# Side-chain replacements in an antibody Fv against a DUF3489 protein

A small protein rich in alanine and charged residues poses a chemical problem: a binder must find enough nonpolar surface to bury while accommodating the charges nearby. The target here was a DUF3489 domain-containing protein from Alphaproteobacteria.

Target sequence: MSKSKPAAPKPAQPTPKVTKLDQLIALLKAPDGATMEEMVAATGWQAHSIRGAMAGALRKKGLAATSAKTDHVRRWRLTEAGGAQ

Starting Fv: VH: DVQLQESGPSLVKPSQTLSLTCSVTGDSSRVRYASWIRKFPGNRLEYMGYVSNDGSTKYNPSLKSRISITRDTSKNQYYLDLNSVTTEDTATYYCANISRRYWGQGTLVTVSA VL: DIVLTQSPATLSVTPGNSVSLSCRASQSIFTPRHWYQQKSHESPRLLIKYEELLLSGIPSRFRGRGRGTRFRLSINSVETEDFGMYFCQQLDGGIYTFGGGTKLEIK

Predicted structure:
Amino acid sequence: MSKSKPAAPKPAQPTPKVTKLDQLIALLKAPDGATMEEMVAATGWQAHSIRGAMAGALRKKGLAATSAKTDHVRRWRLTEAGGAQ
Amino acid sequence: DVQLQESGPSLVKPSQTLSLTCSVTGDSSRVRYASWIRKFPGNRLEYMGYVSNDGSTKYNPSLKSRISITRDTSKNQYYLDLNSVTTEDTATYYCANISRRYWGQGTLVTVSA
Amino acid sequence: DIVLTQSPATLSVTPGNSVSLSCRASQSIFTPRHWYQQKSHESPRLLIKYEELLLSGIPSRFRGRGRGTRFRLSINSVETEDFGMYFCQQLDGGIYTFGGGTKLEIK
């Protein structure tokens, strides 16, 4: 038993509830990543909150996002896999 | 103004490797990855995996030991290899860039002795 | 290892009537849910992203809704051009998963 502080109403790990951060991570794992517009639509967060999550909350999970701009459209995707830029 | 087209054999014998090519024409700069999807008789769809332009891949675990998806950036082509096929691999195979809604027309591959 | 179960498998409808197609995930879905249409001899066509966002060019008679492990596609006043297969889809770990499909056919 490793429950030092119960998280109510959390039953066990992983939780059944999908968080906004989980949704963001799933989008960033897509083959072509996601635009800011797509991430806003999926999470309901403002753009600045998404940027904050990429700068902080992702890093706490051992993840990082990078972006590239192609045809005037910027897309973000995870960099944890060993892909070349 | 982007077109994807599958090419390759329409008939493959059991135990052989199924090899398909996806050719991208038109404004190919808009295609930064390609996925392979297949439709079985009976209309079930199965996502097989993708390769991105940086070389990274991800495969459906049900196919992981048999599948390889590769690319040649100089030719604007993506490739599917599926080893050790059986009759259960008979399907229409599509290449696609799902996020940008580009799909090939599909090519039927029959696996039969 | 998420399974998407669609029901019904086949839905026969007279044009002008309304229908609802159901999709259920075997466990909690971490990503948005999407709907595709595939007519005979055509490639799949994305209709709805993120449970309820209609893509441009898709008629407003299509509507998506989702809650928990379930989500639905509704078609108000079905037209003859709507007949075909409908698939739900979700992204799991970088891999897309499709449901088994619902065939919408003329009664």

All structures and outcomes came from a prediction model, and none from an assay. Binder residues are marked HC (heavy chain) or LC (light chain) and numbered sequentially along each chain. Unmarked residues belong to the target.

## HC Y33N / LC Y50H

With HC Y33N / LC Y50H, the modelled interaction became much stronger. The starting Fv had no reliable predicted placement, whereas this variant settled with LC H50, in CDR-L2, against the helical residues L27 and E38. HC N33, in CDR-H1, made no consistent contact. Neither replacement could be credited alone, and both were carried forward in the current lead.

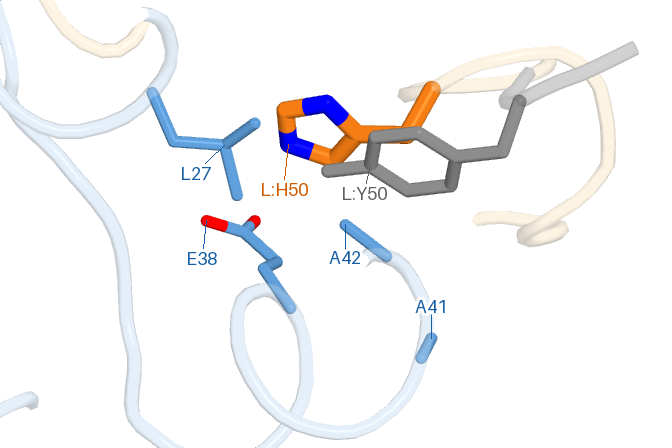
LC Y50H near target L27, E38, A41 and A42, with the old side chain gray, the new one orange and target residues blue. The close-ups each come from a single predicted structure, whose polar contacts are dashed; the text goes by what most predictions agree on, which may be fewer bonds.

## LC P32F/H50Y/D92W

The calculation favored LC P32F/H50Y/D92W, which became the current lead. In CDR-L1, LC F32 extended the proline's L27 contact to Q23 and A26. The restored LC Y50 added A41 and A42. In CDR-L3, LC W92 covered V18, Q23 and A26, where aspartate had made no lasting contact.

The pose shifted, giving LC T31 a hydrogen bond to the A42 backbone and breaking salt bridges from HC R100 and LC K49 to D32. Aromatic coverage of the helices plausibly outweighed those losses.

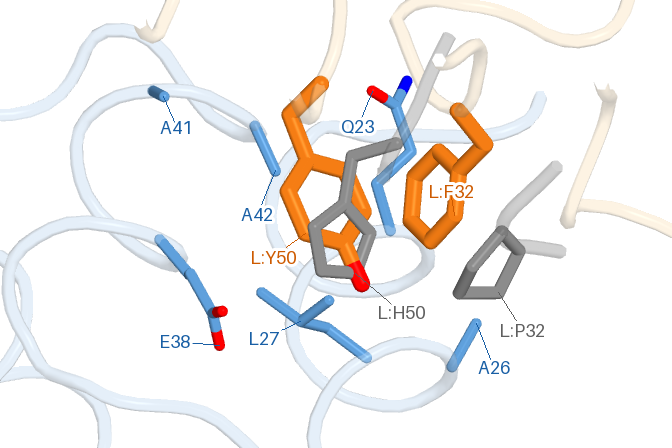
LC H50Y and LC P32F with target Q23, A26, L27, E38, A41 and A42.

## LC F30M/Y96R

LC F30M/Y96R left the modelled interaction about the same and was not kept. Methionine preserved the contacts of LC F30 with V18 and Q23, suggesting that a flexible hydrophobic chain could serve there. LC R96 lost the tyrosine's faint touch on P31. Elsewhere, HC S99 gained hydrogen bonds to D32 and R75, while HC R101 lost its salt bridge to D71.

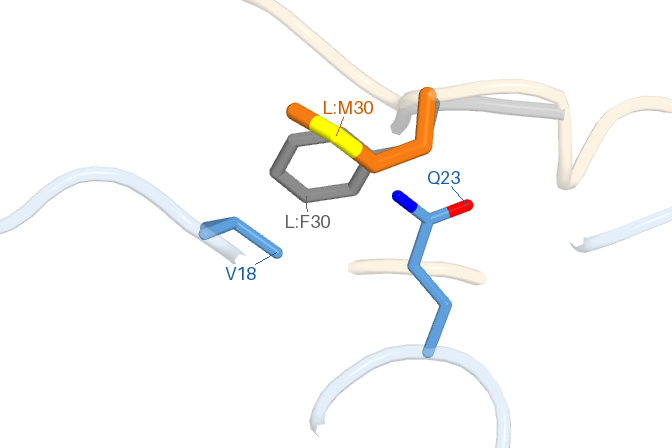
LC F30M beside target V18 and Q23.

## HC I98Y / LC Y50L

HC I98Y / LC Y50L made little difference to the prediction, so the current lead stood. HC Y98, in CDR-H3, added A30 to the isoleucine's contacts with P31 and D32. LC L50 held L27 and E38 but no longer reached A41 or A42, and HC R101 and HC Y102 lost their polar links to D71. Gains and losses may have cancelled.

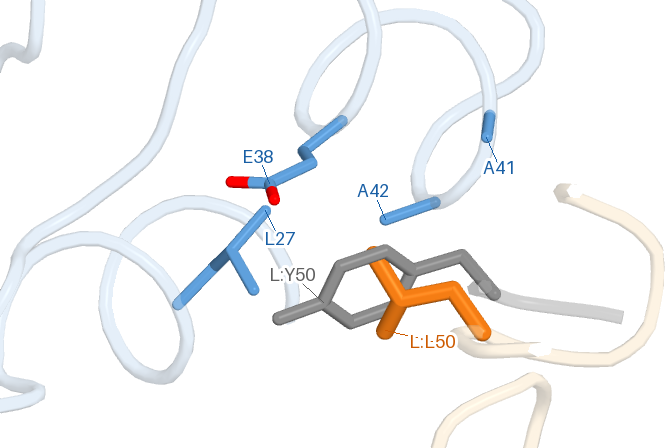
LC Y50L with target L27, E38, A41 and A42.

## LC F30S/K49W

LC F30S/K49W was far less likely to bind, by the model, and was dropped. No dependable pose remained. Serine removed the ring that had covered V18 and Q23. Tryptophan removed the framework lysine that had formed a salt bridge with E38, albeit near the like charge of R75. Either loss could have been responsible.

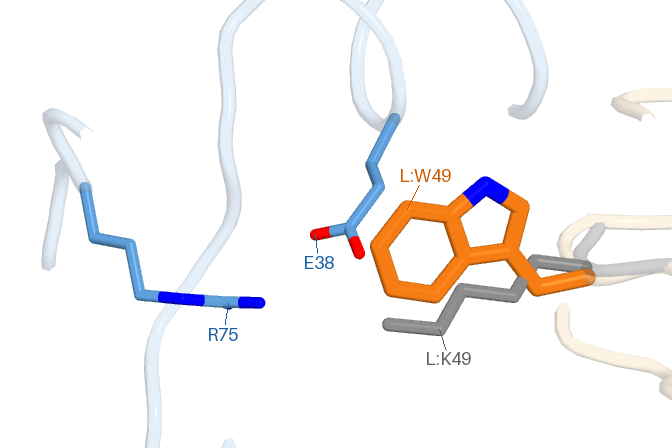
LC K49W near target E38 and R75, with the variant laid onto the earlier design's pose.

## HC N33D/Y50G/S99T

The modelled interaction weakened with HC N33D/Y50G/S99T, and the variant was set aside. Glycine gave up the contact between HC Y50, in CDR-H2, and P31. HC D33 lost the asparagine's slight contact with D32, perhaps through repulsion between acids. HC T99 rested against D32, which serine had only grazed, but that evidently did not compensate.

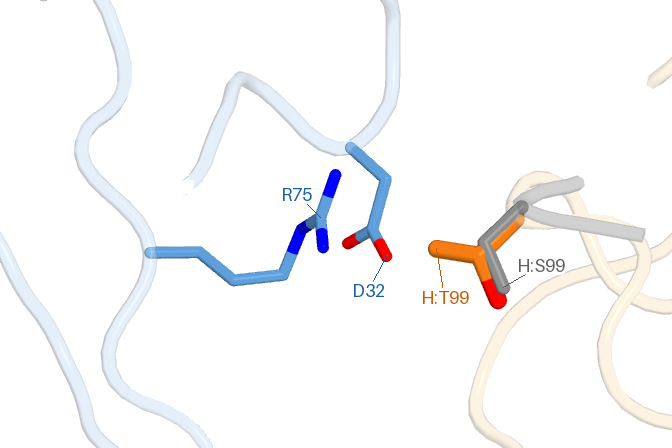
HC S99T near target D32 and R75.

## HC R30Q/Y102K / LC F32V

HC R30Q/Y102K / LC F32V was strongly disfavored by the calculation and discarded. The complex could no longer be placed reliably. In the current lead, HC R30 formed a salt bridge with D71 and a hydrogen bond with H72, and HC Y102 hydrogen-bonded to D71. Valine was probably too short to span Q23, A26 and L27 as LC F32 had, though the heavy-chain replacements confounded that reading.

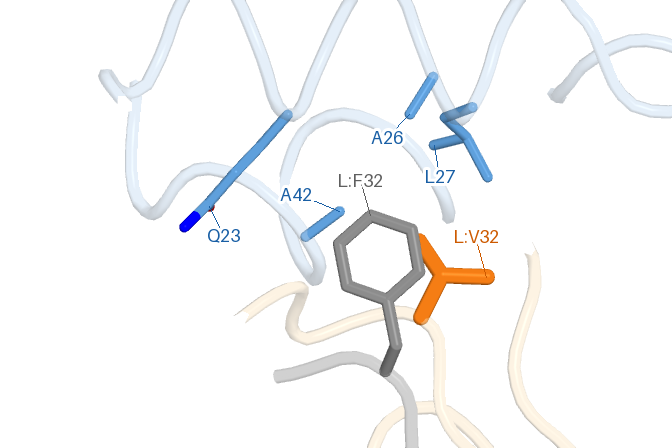
LC F32V with target Q23, A26, L27 and A42.

## HC S52T / LC Y96F

The calculation was indifferent to HC S52T / LC Y96F, and neither replacement was retained. Threonine brushed P31 just as serine had, while LC F96 lost the tyrosine's marginal contact with it. An added methyl and a missing hydroxyl apparently mattered little at this edge.

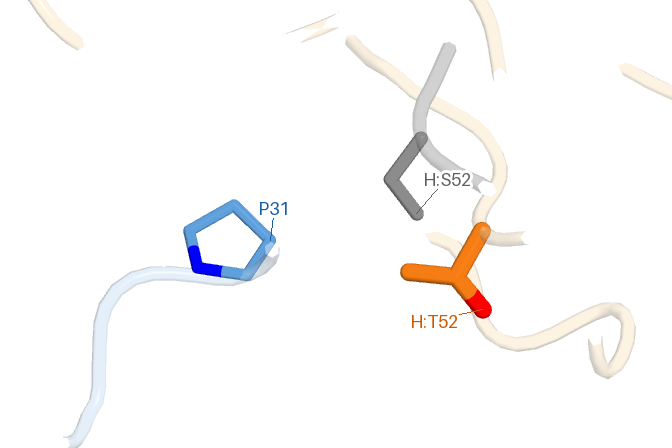
HC S52T beside target P31.

## HC R30Y/N33A / LC F32R

With HC R30Y/N33A / LC F32R, binding became much less likely, by the model, and the current lead stayed. No trustworthy placement emerged. Tyrosine could not reproduce the salt bridge from HC R30 to D71, and alanine removed an amide that had only skimmed D32. LC R32 put a charge where phenylalanine had covered Q23, A26 and L27, plausibly a poor match for that largely nonpolar patch.

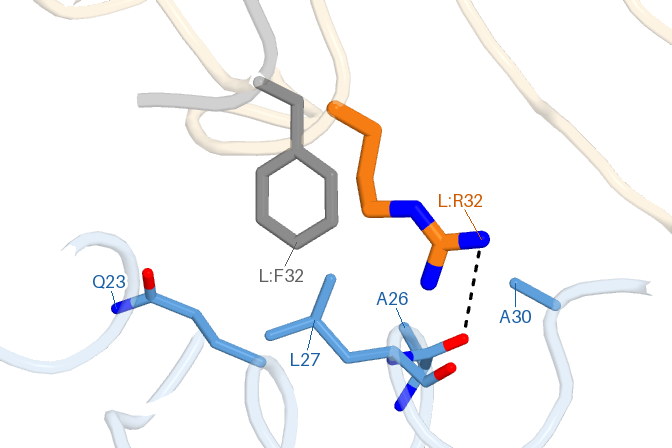
LC F32R with target Q23, A26, L27 and A30.

## LC F30D/L53W/W92F

LC F30D/L53W/W92F made the modelled interaction far weaker and was not adopted. The pose became uncertain. LC D30 brought a carboxylate to the position facing V18 and Q23, and LC F92 offered a smaller ring to V18, Q23 and A26. Tryptophan may also have crowded E37, E38 and A41, where LC L53 had fitted. These effects could not be separated.

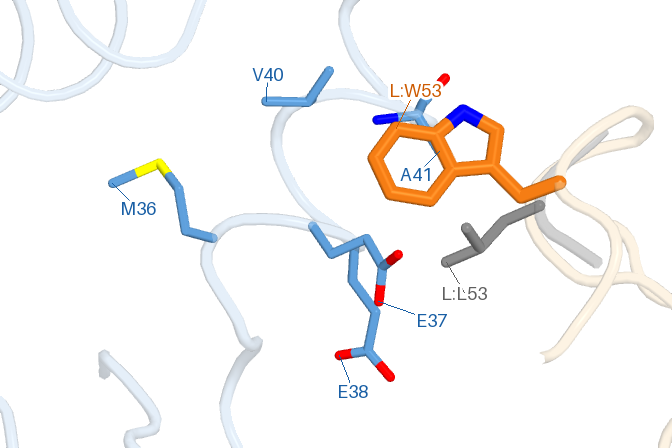
LC L53W near target M36, E37, E38, V40 and A41, with the variant laid onto the earlier design's pose.

## HC Y102D / LC F30W/Y50S

The calculation heavily disfavored HC Y102D / LC F30W/Y50S, leaving the current lead in place. HC D102 lost the tyrosine's hold on D71, possibly repelled by it. LC W30, despite its size, lost V18 and only grazed Q23. LC S50 kept just a faint E38 contact from the tyrosine's broad helical footprint. The pose shifted, and a new salt bridge from HC D54 to R77 did not rescue it.

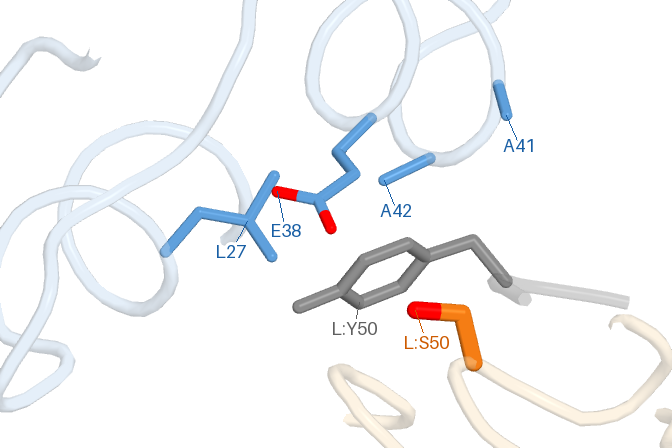
LC Y50S with target L27, E38, A41 and A42.

## HC I98L/R101K

HC I98L/R101K left the modelled interaction essentially unchanged and was not carried forward. Leucine lay against P31 and D32 as isoleucine had, and lysine maintained the salt bridge to D71. Both CDR-H3 replacements conserved the chemistry, which likely explained the tie.

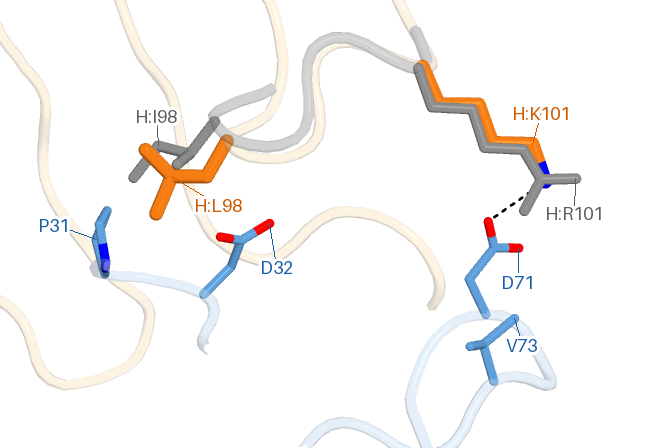
HC I98L and HC R101K with target P31, D32, D71 and V73.

## HC N33Y / LC T31R

HC N33Y / LC T31R strengthened the modelled interaction and became the current lead. The restored HC Y33 lay against P31, a natural partner for an aromatic ring, whereas asparagine had only skimmed D32. LC R31 kept the threonine's contact with A42 but hydrogen-bonded to the backbone of A41 instead of A42. LC F32 traded A26 for A42.

The gain came even though HC R101 and HC Y102 lost their polar links to D71 and HC R32 approached the like-charged R77. Which replacement mattered more was unresolved.

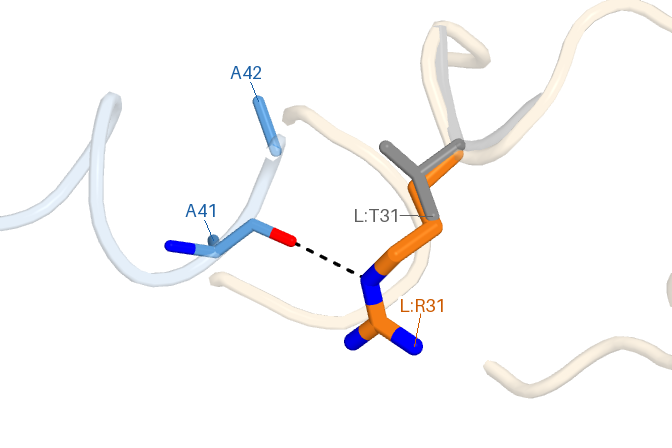
LC T31R beside target A41 and A42.

## HC R30S / LC E52I/L54R

HC R30S / LC E52I/L54R was about as likely to bind, by the model, and was not kept. HC S30 gave up the salt bridge to D71, merely brushing it and T70. LC I52 reached A41, where glutamate had made no stable contact, while LC R54, like the leucine, stayed off the target. The salt bridge was apparently dispensable, or else offset by the new nonpolar contact.

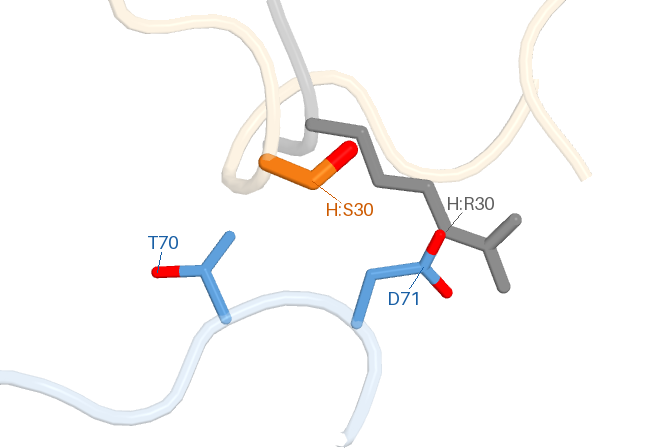
HC R30S near target T70 and D71.

## HC Y33F/I98L / LC F30I

The modelled interaction was far weaker with HC Y33F/I98L / LC F30I, which was dropped. No reliable pose was found, a result the earlier contacts did not readily explain. HC I98L had been tolerated against P31 and D32 before, so suspicion fell on the hydroxyl lost from HC Y33, beside P31, or on the fit of β-branched LC I30 against V18 and Q23.

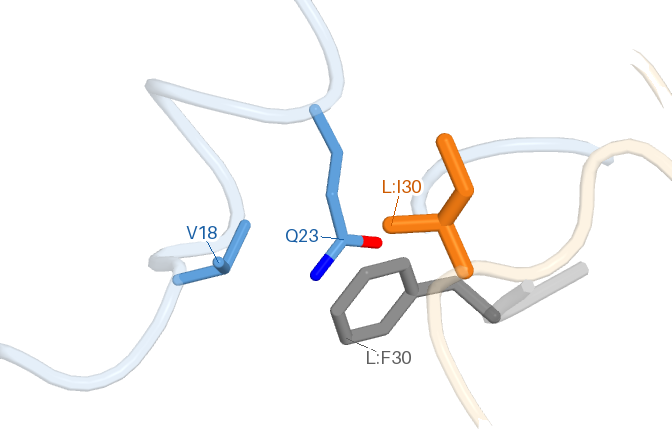
LC F30I near target V18 and Q23, with the variant laid onto the earlier design's pose.

## The final design and the target's preferences

The best design overall was the lead obtained with HC N33Y / LC T31R. The calculation favored it greatly over the start and placed its interface with confidence. Both early tyrosine replacements had been reversed, leaving only LC T31R/P32F/D92W.

Final Fv: VH: DVQLQESGPSLVKPSQTLSLTCSVTGDSSRVRYASWIRKFPGNRLEYMGYVSNDGSTKYNPSLKSRISITRDTSKNQYYLDLNSVTTEDTATYYCANISRRYWGQGTLVTVSA VL: DIVLTQSPATLSVTPGNSVSLSCRASQSIFRFRHWYQQKSHESPRLLIKYEELLLSGIPSRFRGRGRGTRFRLSINSVETEDFGMYFCQQLWGGIYTFGGGTKLEIK

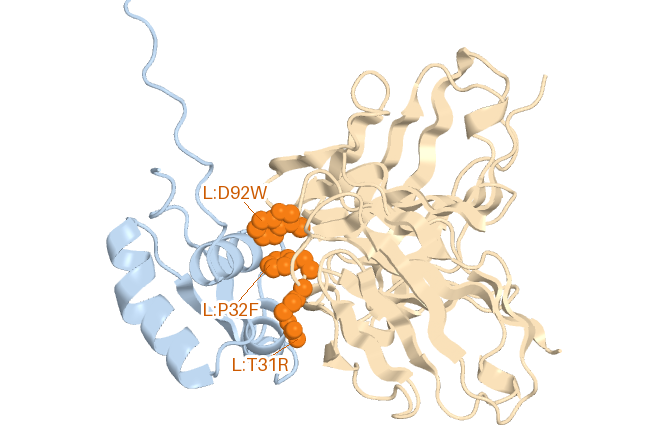
The whole final complex, with the target pale blue, the binder pale orange and side chains that differ from the start as orange spheres.

The predictions favored broad, mostly aromatic coverage of the target's helices and nearby V18. LC F30 and LC W92 shared V18 and Q23, with the tryptophan also covering A26. LC F32 spanned Q23, L27 and A42, and LC Y50 lay across L27, E38, A41 and A42. Around them, LC L53 met E37 and E38, LC K49 paired with E38, and LC R31 donated a hydrogen bond to the A41 backbone.

On the heavy-chain side, the predictions favored rings and nonpolar chains around P31, supplied by HC Y33, HC Y50 and HC I98. Salt bridges to D32 and D71 appeared more negotiable. Variants carrying methionine at LC 30, leucine at LC 50, or leucine or tyrosine at HC 98 could match the lead of their day.

The patterns to avoid, by the model, were small or charged side chains in place of the light-chain aromatics, and acids beside D32 or D71. Hydrophobic bulk alone was no guarantee, since variants with tryptophan or isoleucine at LC 30, or tryptophan at LC 49 or LC 53, were also disfavored. Every variant combined replacements, so these position-level preferences remain inferences.